Editing a nanobody against OCRL

The target is OCRL inositol polyphosphate-5-phosphatase: QLPLDFDNNGTEDPPLKIPKEIWLLVDHLYKHACQEEDLFQTPGMQNELQDIIDCLDTTIPVTIPGSNHSVAEALLIFLEALPEPVVCYELYNNCLDSALDSRLCRQVISQLPRVHRNVFRYLMAFLRELLKYSQYNNLNANMIATLFASLMIRPPPKVSGRQSAQERQKSIDFILSFLLSGDEE

The starting nanobody, numbered sequentially along the chain: EVQLQASGGGLVQAGGSLRLSCAASGSSIKNMIVAWYRQSPGKERELVAKSYEKLKFYADSVKGRFTISNDAAKNTVDLQMNSLKPEDTAVYYCNAREVPRLIGSEGDYDVWGQGTQVTVSS

Predicted complex (target, then binder):
């Protein structure tokens, strides 16, 4: 379950309930960065990352400071720093087992807690938008899936547990299913 | 090749405080996500706190009582534990991880320190 305890929209009726920080970072990138050359492939600047993190602590920032590369890096940092990944640990094995069956992938997503499911769908919509601009940003589906599977589908912490090459490929295939065909069950 | 060494564990009375320290060597942890986990007998390892610069996350069970802090100059990650309860008894592990990237990141391996025992007596 995502650790964010607030609804920055303050209502029971928003069509999508997601953490404020994820919404702000993704919204910025969607509006301003889809044509950014080498997005997610160019590191951000440390001072800009700090400014962005400080900005996210405000209630409703007018603009997010820094370059698109710094905002993109902030998104990666935030997703990795979450106490539990977007695909919650409870569904990790179900996620891997479903990887090559599009219908089963969508069933796994439908089982996520509401906030996790909303974040997943929001991120996938953004990532599909990035693919439309691949000639500018130099991202392809495999690159996006490789990066975001590692951020969103993590094995539970275990004494001896790390993700095998096979598990890693299955997590990538899971994300590819949604990049290439959308979210419909 | 970051190496982590945790220290500061011990026995403490309920209501007391301890400060754990995780010293990193080999490379700077400045641009890494650092965390403390704990494991009680018979339970799975669980997250206690995570940090990247000012960005901080805490497990619900420790919010308001524990504070994670990192010191880039000393290359350390500390966990200040106040108002300790018997339920906090566990082996505590520090962890560091690079943020996954398409370029300049070679793997998804966590780096783990050795555990330090914290025992809270009632």
């Amino acid at each position: 379950q995502l650790p964010l305890d607030f609804d920055n929209n303050g209502t029971e009726d928003p069509p999508l309930k997601i953490p404020k920080e994820i919404w702000l970072l993704v919204d910025h990138l969607y509006k301003h960065a889809c044509q950014e050359e080498d997005l997610f492939q160019t590191p951000g600047m440390q001072n800009e990352l700090q400014d962005i993190i400080d900005c996210l602590d405000t209630t409703i920032p007018v603009t997010i400071p820094g370059s698109n590369h710094s905002v993109a890096e902030a998104l990666l940092i935030f997703l990795e720093a979450l106490p539990e990944p977007v695909v919650c640990y409870e569904l990790y094995n179900n996620c891997l087992d479903s990887a090559l069956d599009s219908r089963l992938c969508r069933q796994v997503i439908s089982q996520l807690p509401r906030v996790h499911r909303n974040v997943f769908r929001y991120l996938m919509a953004f990532l599909r938008e990035l693919l439309k601009y691949s000639q500018y940003n130099n991202l392809n589906a495999n690159m996006i899936a490789t990066l975001f599977a590692s951020l969103m589908i993590r094995p539970p912490p275990k004494v001896s547990g790390r993700q095998s090459a096979q598990e890693r490929q299955k997590s990538i295939d899971f994300i590819l299913s949604f990049l290439l065909s959308g979210d419909e069950e | 090749e970051v190496q982590l060494q945790a220290s500061g564990g011990g026995l403490v009375q309920a209501g007391g405080s301890l400060r754990l320290s995780c010293a990193a060597s080999g490379s700077s942890i400045k641009n890494m996500i650092v965390a403390w986990y704990r494991q009680s007998p018979g339970k799975e390892r669980e997250l206690v706190a995570k940090s990247y610069e000012k960005l901080k996350f805490y497990a619900d069970s420790v919010k308001g009582r524990f504070t994670i802090s990192n010191d880039a100059a000393k290359n350390t990650v500390d966990l200040q534990m106040n108002s300790l309860k018997p339920e906090d008894t566990a082996v505590y592990y520090c962890n560091a991880r690079e943020v996954p990237r398409l370029i300049g990141s070679e793997g998804d391996y966590d780096v783990w320190g050795q555990g330090t025992q914290v025992t809270v007596s009632s």

Every structure and binding outcome here is a computed prediction rather than a measurement.

1. What happens with Ile33Leu and Val99Gln? In CDR1, Ile33 rests against target Glu80 and Ala81, while Val99 in CDR3 covers target Leu76 and Ile77. The pair is predicted to destabilize the complex severely. Leu33 keeps both contacts, but Gln99 only grazes Ile77, suggesting that a polar amide suits this greasy patch poorly.

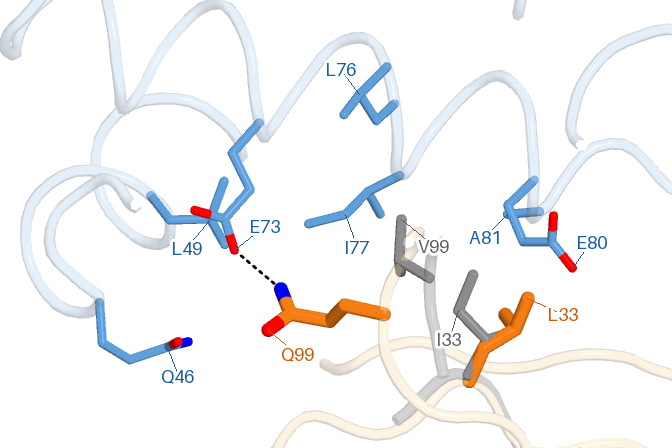
Ile33Leu and Val99Gln near target Leu76, Ile77, Glu80 and Ala81, with old side chains gray, new ones orange and target residues blue. Throughout, dashed lines are the polar contacts of just the one model drawn; only those that persist from model to model count as bonds in the text.

2. How do Glu53Val and Arg97Tyr fare? Glu53 in CDR2 hydrogen-bonds to target Gln46, and Arg97 in CDR3 forms a salt bridge with target Glu80. The variant comes out far behind in the prediction. Val53 merely brushes target Gln50, and Tyr97 hydrogen-bonds to the Glu80 backbone. Lost polar pairing or tyrosine's bulk could be responsible.

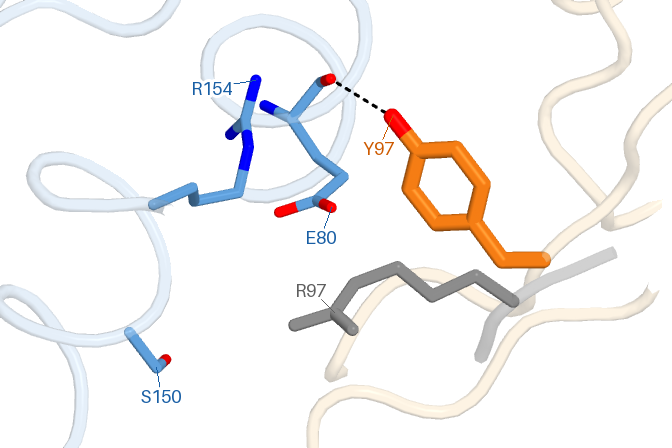
Arg97Tyr near target Glu80, Ser150 and Arg154.

3. What about Ile33Tyr, Phe57Ile and Arg97Ser? Ile33 and Arg97 both meet target Glu80, and Phe57 in CDR2 lies across target Phe78, Ala81, Leu82 and Pro83. The calculation strongly disfavors the trio. No reliable pose emerges, so contacts cannot explain the result.

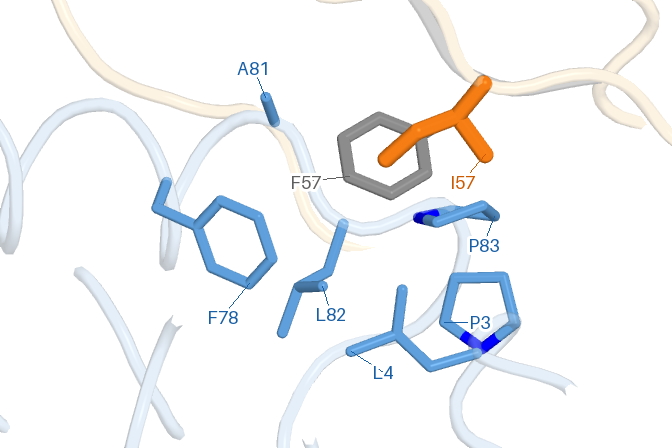
Phe57Ile, overlaid on the earlier design's pose, near target Phe78, Ala81, Leu82 and Pro83.

4. What do Lys54Ser and Tyr109Ala do? Lys54 in CDR2 touches target Gln50 and pairs with target Asp54, while Tyr109 in CDR3 leans on target Arg162. This design outperforms the start in silico and becomes the running best. Ser54 hydrogen-bonds to Gln50 and Asp54, and Ala109 makes no lasting contact. A short hydroxyl may fit this helix better than a flexible lysine, though either edit could supply the gain.

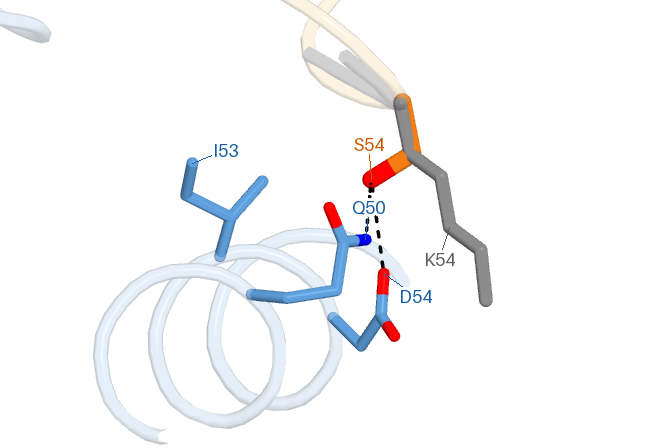
Lys54Ser beside target Gln50, Ile53 and Asp54.

5. Where do Tyr52Phe, Pro100Ile and Leu102Asn lead? Tyr52 in CDR2 contacts target Leu49, Ile53 and Ile77. In CDR3, Pro100 meets target Glu80, Ser150 and Leu151, and Leu102 meets target Phe40, Gln41, Met143 and Leu147. The prediction is about level, so the running best stays. Phe52 keeps its partners, Ile100 adds a backbone hydrogen bond to Glu80, and Asn102 retains only Gln41. Gains and losses may cancel.

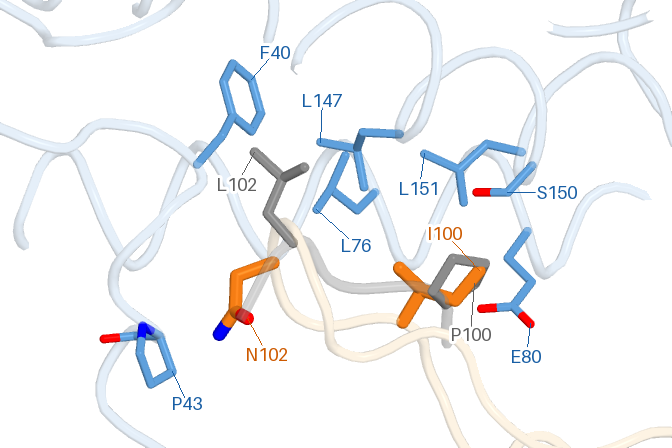
Pro100Ile and Leu102Asn among target Phe40, Glu80, Leu147 and Leu151.

6. And Leu102Asn with Ala109Glu? Leu102 sits in its largely hydrophobic patch, while Ala109 has no stable partner. These edits are predicted to weaken binding. Glu109 gains a salt bridge with target Arg162, but Asn102 again touches only target Gln41. The new charge pair probably cannot repay the lost nonpolar contact.

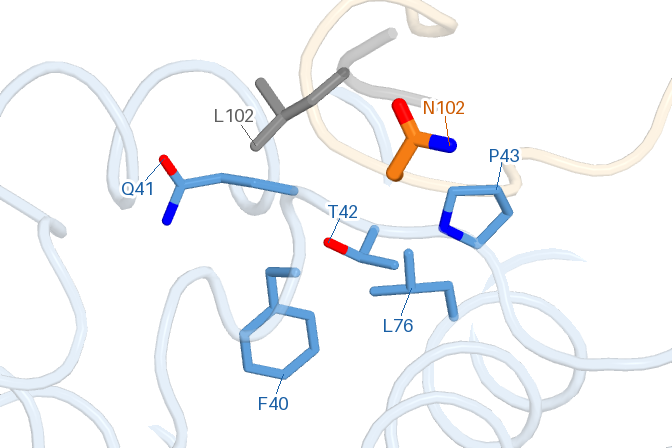
Leu102Asn near target Phe40, Gln41, Thr42 and Pro43, with the old binder overlaid on the new pose.

7. What if Gly107Pro joins Leu102Asn and Ala109Glu? Like Ala109, Gly107 in CDR3 has no regular target contact, whereas Leu102 has several. The combination underperforms the running best in silico. Pro107 reaches target Arg168 and Glu109 touches target Arg162, yet these additions apparently fail to offset Asn102's reduced contact.

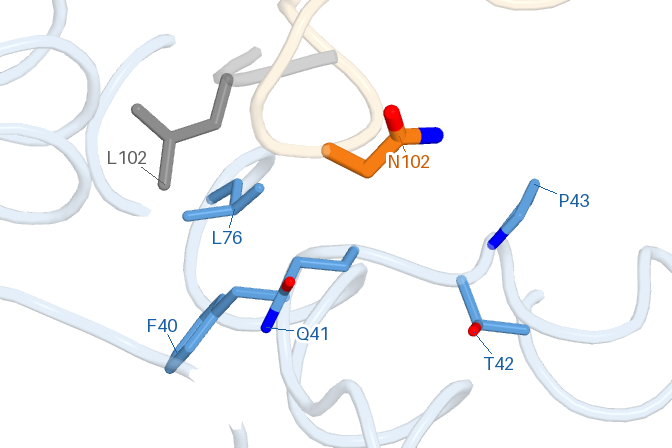
Leu102Asn beside target Phe40, Gln41 and Pro43, with the old binder placed on the new pose.

8. How does the complex respond to Tyr52Phe, Val99Pro and Pro100Ile? Tyr52 and Val99 share target Ile77, with Val99 also touching target Leu76 and Glu80, and Pro100 lies by target Glu80, Ser150 and Leu151. The set is predicted to stabilize the complex, and all three edits carry forward. Phe52 contacts target Leu49 and Ile77, Pro99 holds Ile77, and Ile100 touches Leu151 and bonds to Glu80 through its backbone. Moving the proline frees an amide hydrogen at position 100 and may keep the loop rigid, though no edit is isolated.

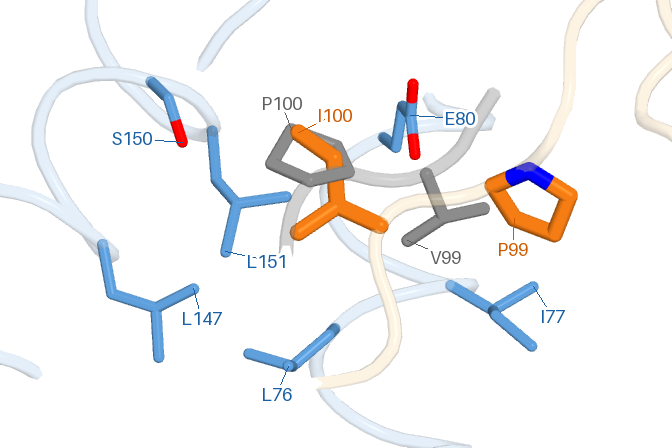
Val99Pro and Pro100Ile near target Ile77, Glu80 and Leu151.

9. What comes of Arg97Lys and Gly107Pro? Arg97 pairs with target Glu80, and Gly107 lacks a consistent partner. The calculation finds little difference, and neither edit is kept. Lys97 preserves the salt bridge, as its positive charge would suggest, while Pro107's contact with target Arg168 seems to add little.

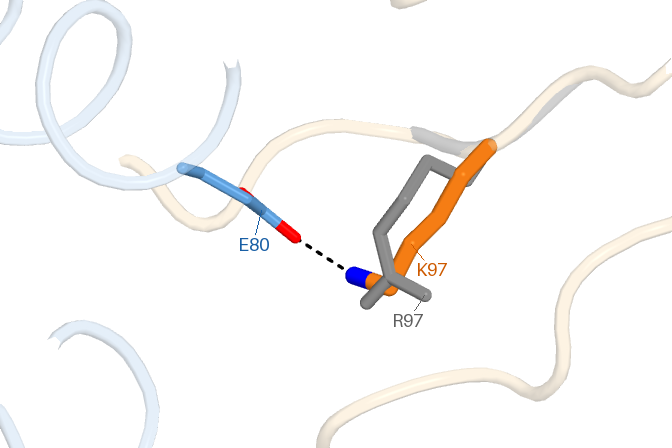
Arg97Lys beside target Glu80.

10. How about Ser54Asp and Leu55Pro in CDR2? Ser54 hydrogen-bonds to target Asp54, and Leu55 nestles against target Ile53 and Phe78. Binding is predicted to weaken sharply. The binder's new aspartate loses the hydrogen bond and approaches target Asp57, while Pro55 gives up Ile53. Charge repulsion and a constrained backbone are both plausible causes.

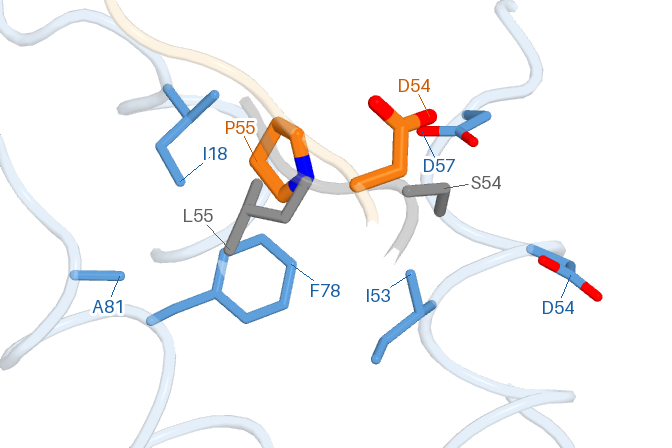
Ser54Asp and Leu55Pro near target Ile53, Asp54, Asp57 and Phe78.

11. What follows from Arg97Asn and Ile100Val? Both existing residues engage target Glu80, Arg97 by charge and Ile100 partly through its backbone. The variant ties with the running best in silico and is set aside. Asn97 hydrogen-bonds to Glu80, and Val100 keeps the backbone bond and target Leu151. The salt bridge therefore appears replaceable.

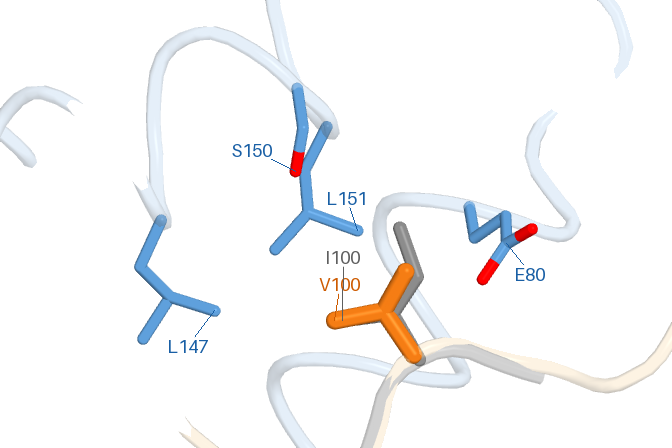
Ile100Val near target Glu80, Ser150 and Leu151.

12. What is the effect of Leu55Arg, Pro99Val and Ile100Val? Leu55 covers target Ile53 and Phe78, Pro99 touches target Ile77, and Ile100 meets target Glu80 and Leu151. The design falls far behind in the prediction. Arg55 gains salt bridges with target Glu21 and Asp57, and both valines keep their partners, but binder Asn31, Lys50 and Glu53 lose hydrogen bonds. Since Val100 was tolerated in round 11, suspicion falls on arginine disturbing CDR2 or on the lost proline.

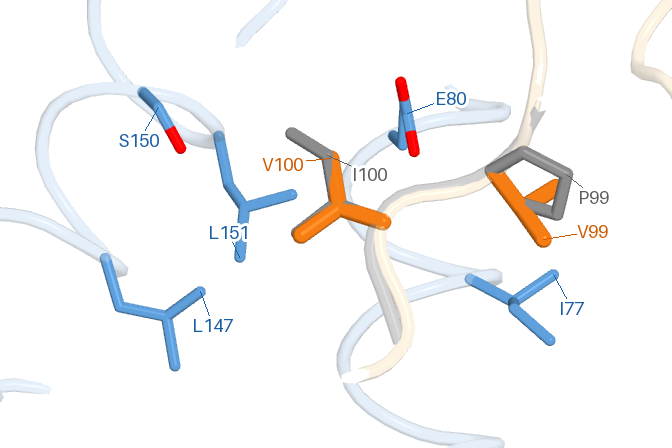
Pro99Val and Ile100Val near target Ile77, Glu80 and Leu151.

13. How do Asn31Arg and Leu102Tyr compare? Asn31 in CDR1 hydrogen-bonds to target Gln46, and Leu102 now lies along the target loop from Phe40 to Pro43. Predicted binding is essentially unchanged, and the running best stands. Arg31 touches Gln46 without the bond, and Tyr102 covers Gln41 through Pro43, suggesting room for a ring.

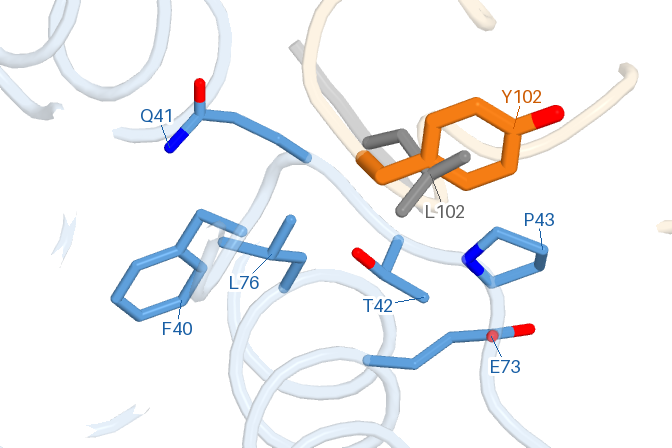
Leu102Tyr along target Phe40, Gln41, Thr42 and Pro43.

14. What do Pro99Gln and Arg101Phe bring? Both CDR3 residues touch target Ile77, and Arg101 also hydrogen-bonds to target Gln46 and pairs with target Glu73. The edits are heavily disfavored by the calculation. Without a trustworthy pose, the cause is uncertain, but Gln99 also featured in round 1's drop, and phenylalanine cannot form a salt bridge.

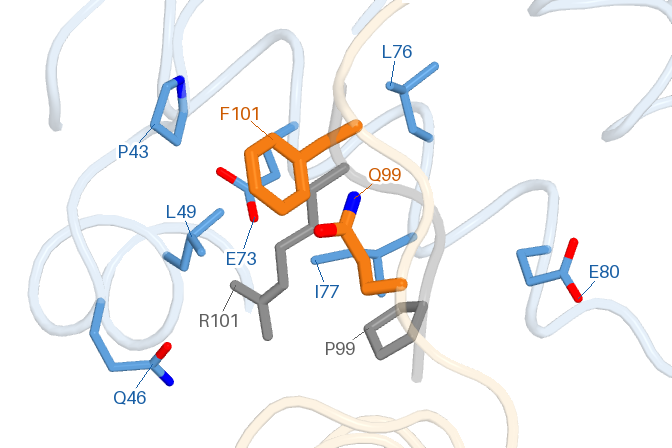
Pro99Gln and Arg101Phe near target Gln46, Glu73 and Ile77.

15. And Asn31Tyr with Arg101Lys? Both existing side chains hydrogen-bond to target Gln46, and Arg101 has its salt bridge with target Glu73. The pair comes out roughly even in the prediction and is not adopted. Tyr31 still touches Gln46, and Lys101 lies against Glu73 and target Ile77. The hydrogen bonds and salt bridge are gone, so a long cationic side chain nearby may suffice.

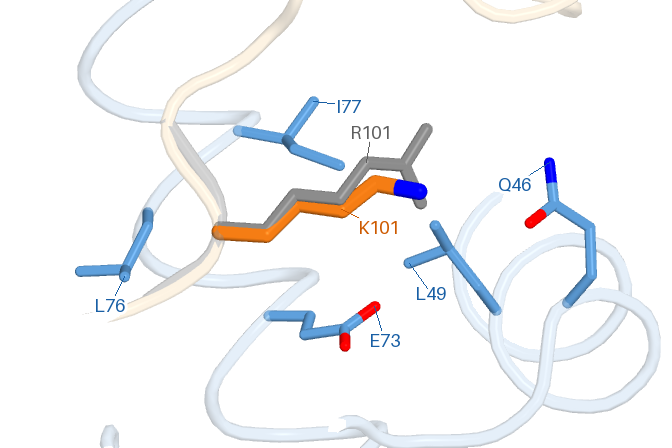
Arg101Lys near target Gln46, Glu73 and Ile77.

16. What happens with Ile33Leu and Leu102Phe? Ile33 contacts target Glu80, and Leu102 follows target Phe40 through Pro43. The calculation has no clear preference, leaving the running best in place. Leu33 adds target Ala81, and Phe102 sits much as tyrosine did. This tolerance of Leu33 points toward Gln99 as round 1's problem.

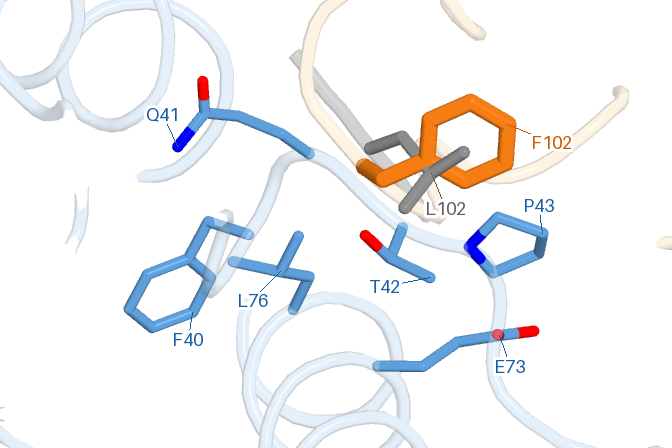
Leu102Phe beside target Phe40, Gln41, Thr42 and Pro43.

17. How do Ile100Tyr, Leu102Glu and Asp108Glu fare in CDR3? Ile100 meets target Glu80 and Leu151, Leu102 lines the target's Phe40 loop, and Asp108 has no persistent partner here. Together they underperform badly in silico. Tyr100 keeps the backbone bond and touches target Ser150 and Leu151, Glu102 retains only target Gln41, and Glu108 remains unengaged. Charge at 102 or bulk at 100 may be costly.

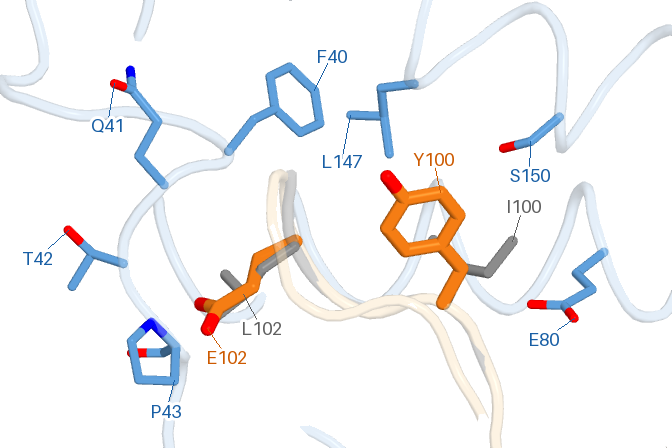
Ile100Tyr and Leu102Glu near target Phe40, Gln41, Glu80 and Ser150.

18. What about Phe57Leu, Glu98Met and Ile100Ser? Phe57 spans target Phe78, Ala81, Leu82 and Pro83, Glu98 in CDR3 skims target Glu80, and Ile100 touches Glu80 and target Leu151. The trio is predicted to destabilize the complex greatly. Leu57 keeps only Ala81, Met98 stays marginal, and Ser100 retains just the backbone bond. Lost hydrophobic contact at two sites is the likely reason.

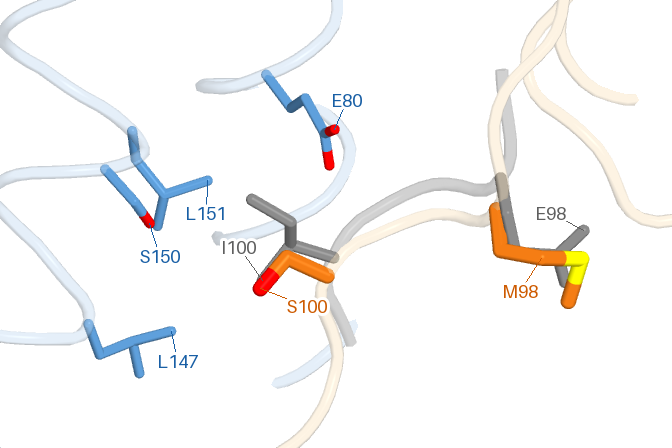
Glu98Met and Ile100Ser near target Glu80, Ser150 and Leu151.

The best design overall comes from round 8. It carries Tyr52Phe, Lys54Ser, Val99Pro, Pro100Ile and Tyr109Ala, and finishes far ahead of the start in the prediction, with a confidently modelled interface.

Its sequence is: EVQLQASGGGLVQAGGSLRLSCAASGSSIKNMIVAWYRQSPGKERELVAKSFESLKFYADSVKGRFTISNDAAKNTVDLQMNSLKPEDTAVYYCNAREPIRLIGSEGDADVWGQGTQVTVSS

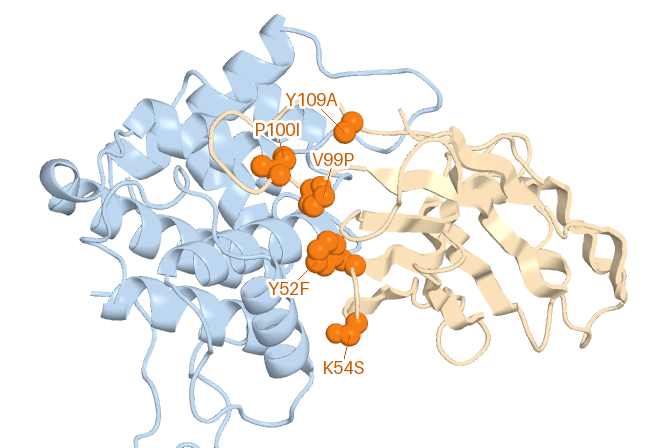
The final complex, with the target pale blue, the binder pale orange and side chains that differ from the start as orange spheres.

What does this target want? The predictions favor nonpolar cover for its helical face: an aromatic ring at binder position 52 against target Leu49 and Ile77, Leu55 against target Ile53 and Phe78, and Phe57 reaching from Phe78 to Pro83. In CDR3 they favor proline at 99, isoleucine or valine at 100 by target Leu151, and leucine or an aromatic at 102.

Polar partners complete the modelled interface: serine at binder position 54 for target Asp54, arginine, lysine or asparagine at 97 for target Glu80, and arginine or lysine at 101 near target Glu73. Position 31 appears permissive, and extra contacts from 107 and 109 show no predicted benefit.

Because edits came in groups, the warnings are inferences. The predictions argue against acid at binder position 54, replacing Leu55, shrinking Phe57, glutamine at 99, serine or tyrosine at 100, phenylalanine at 101, and asparagine or glutamate at 102.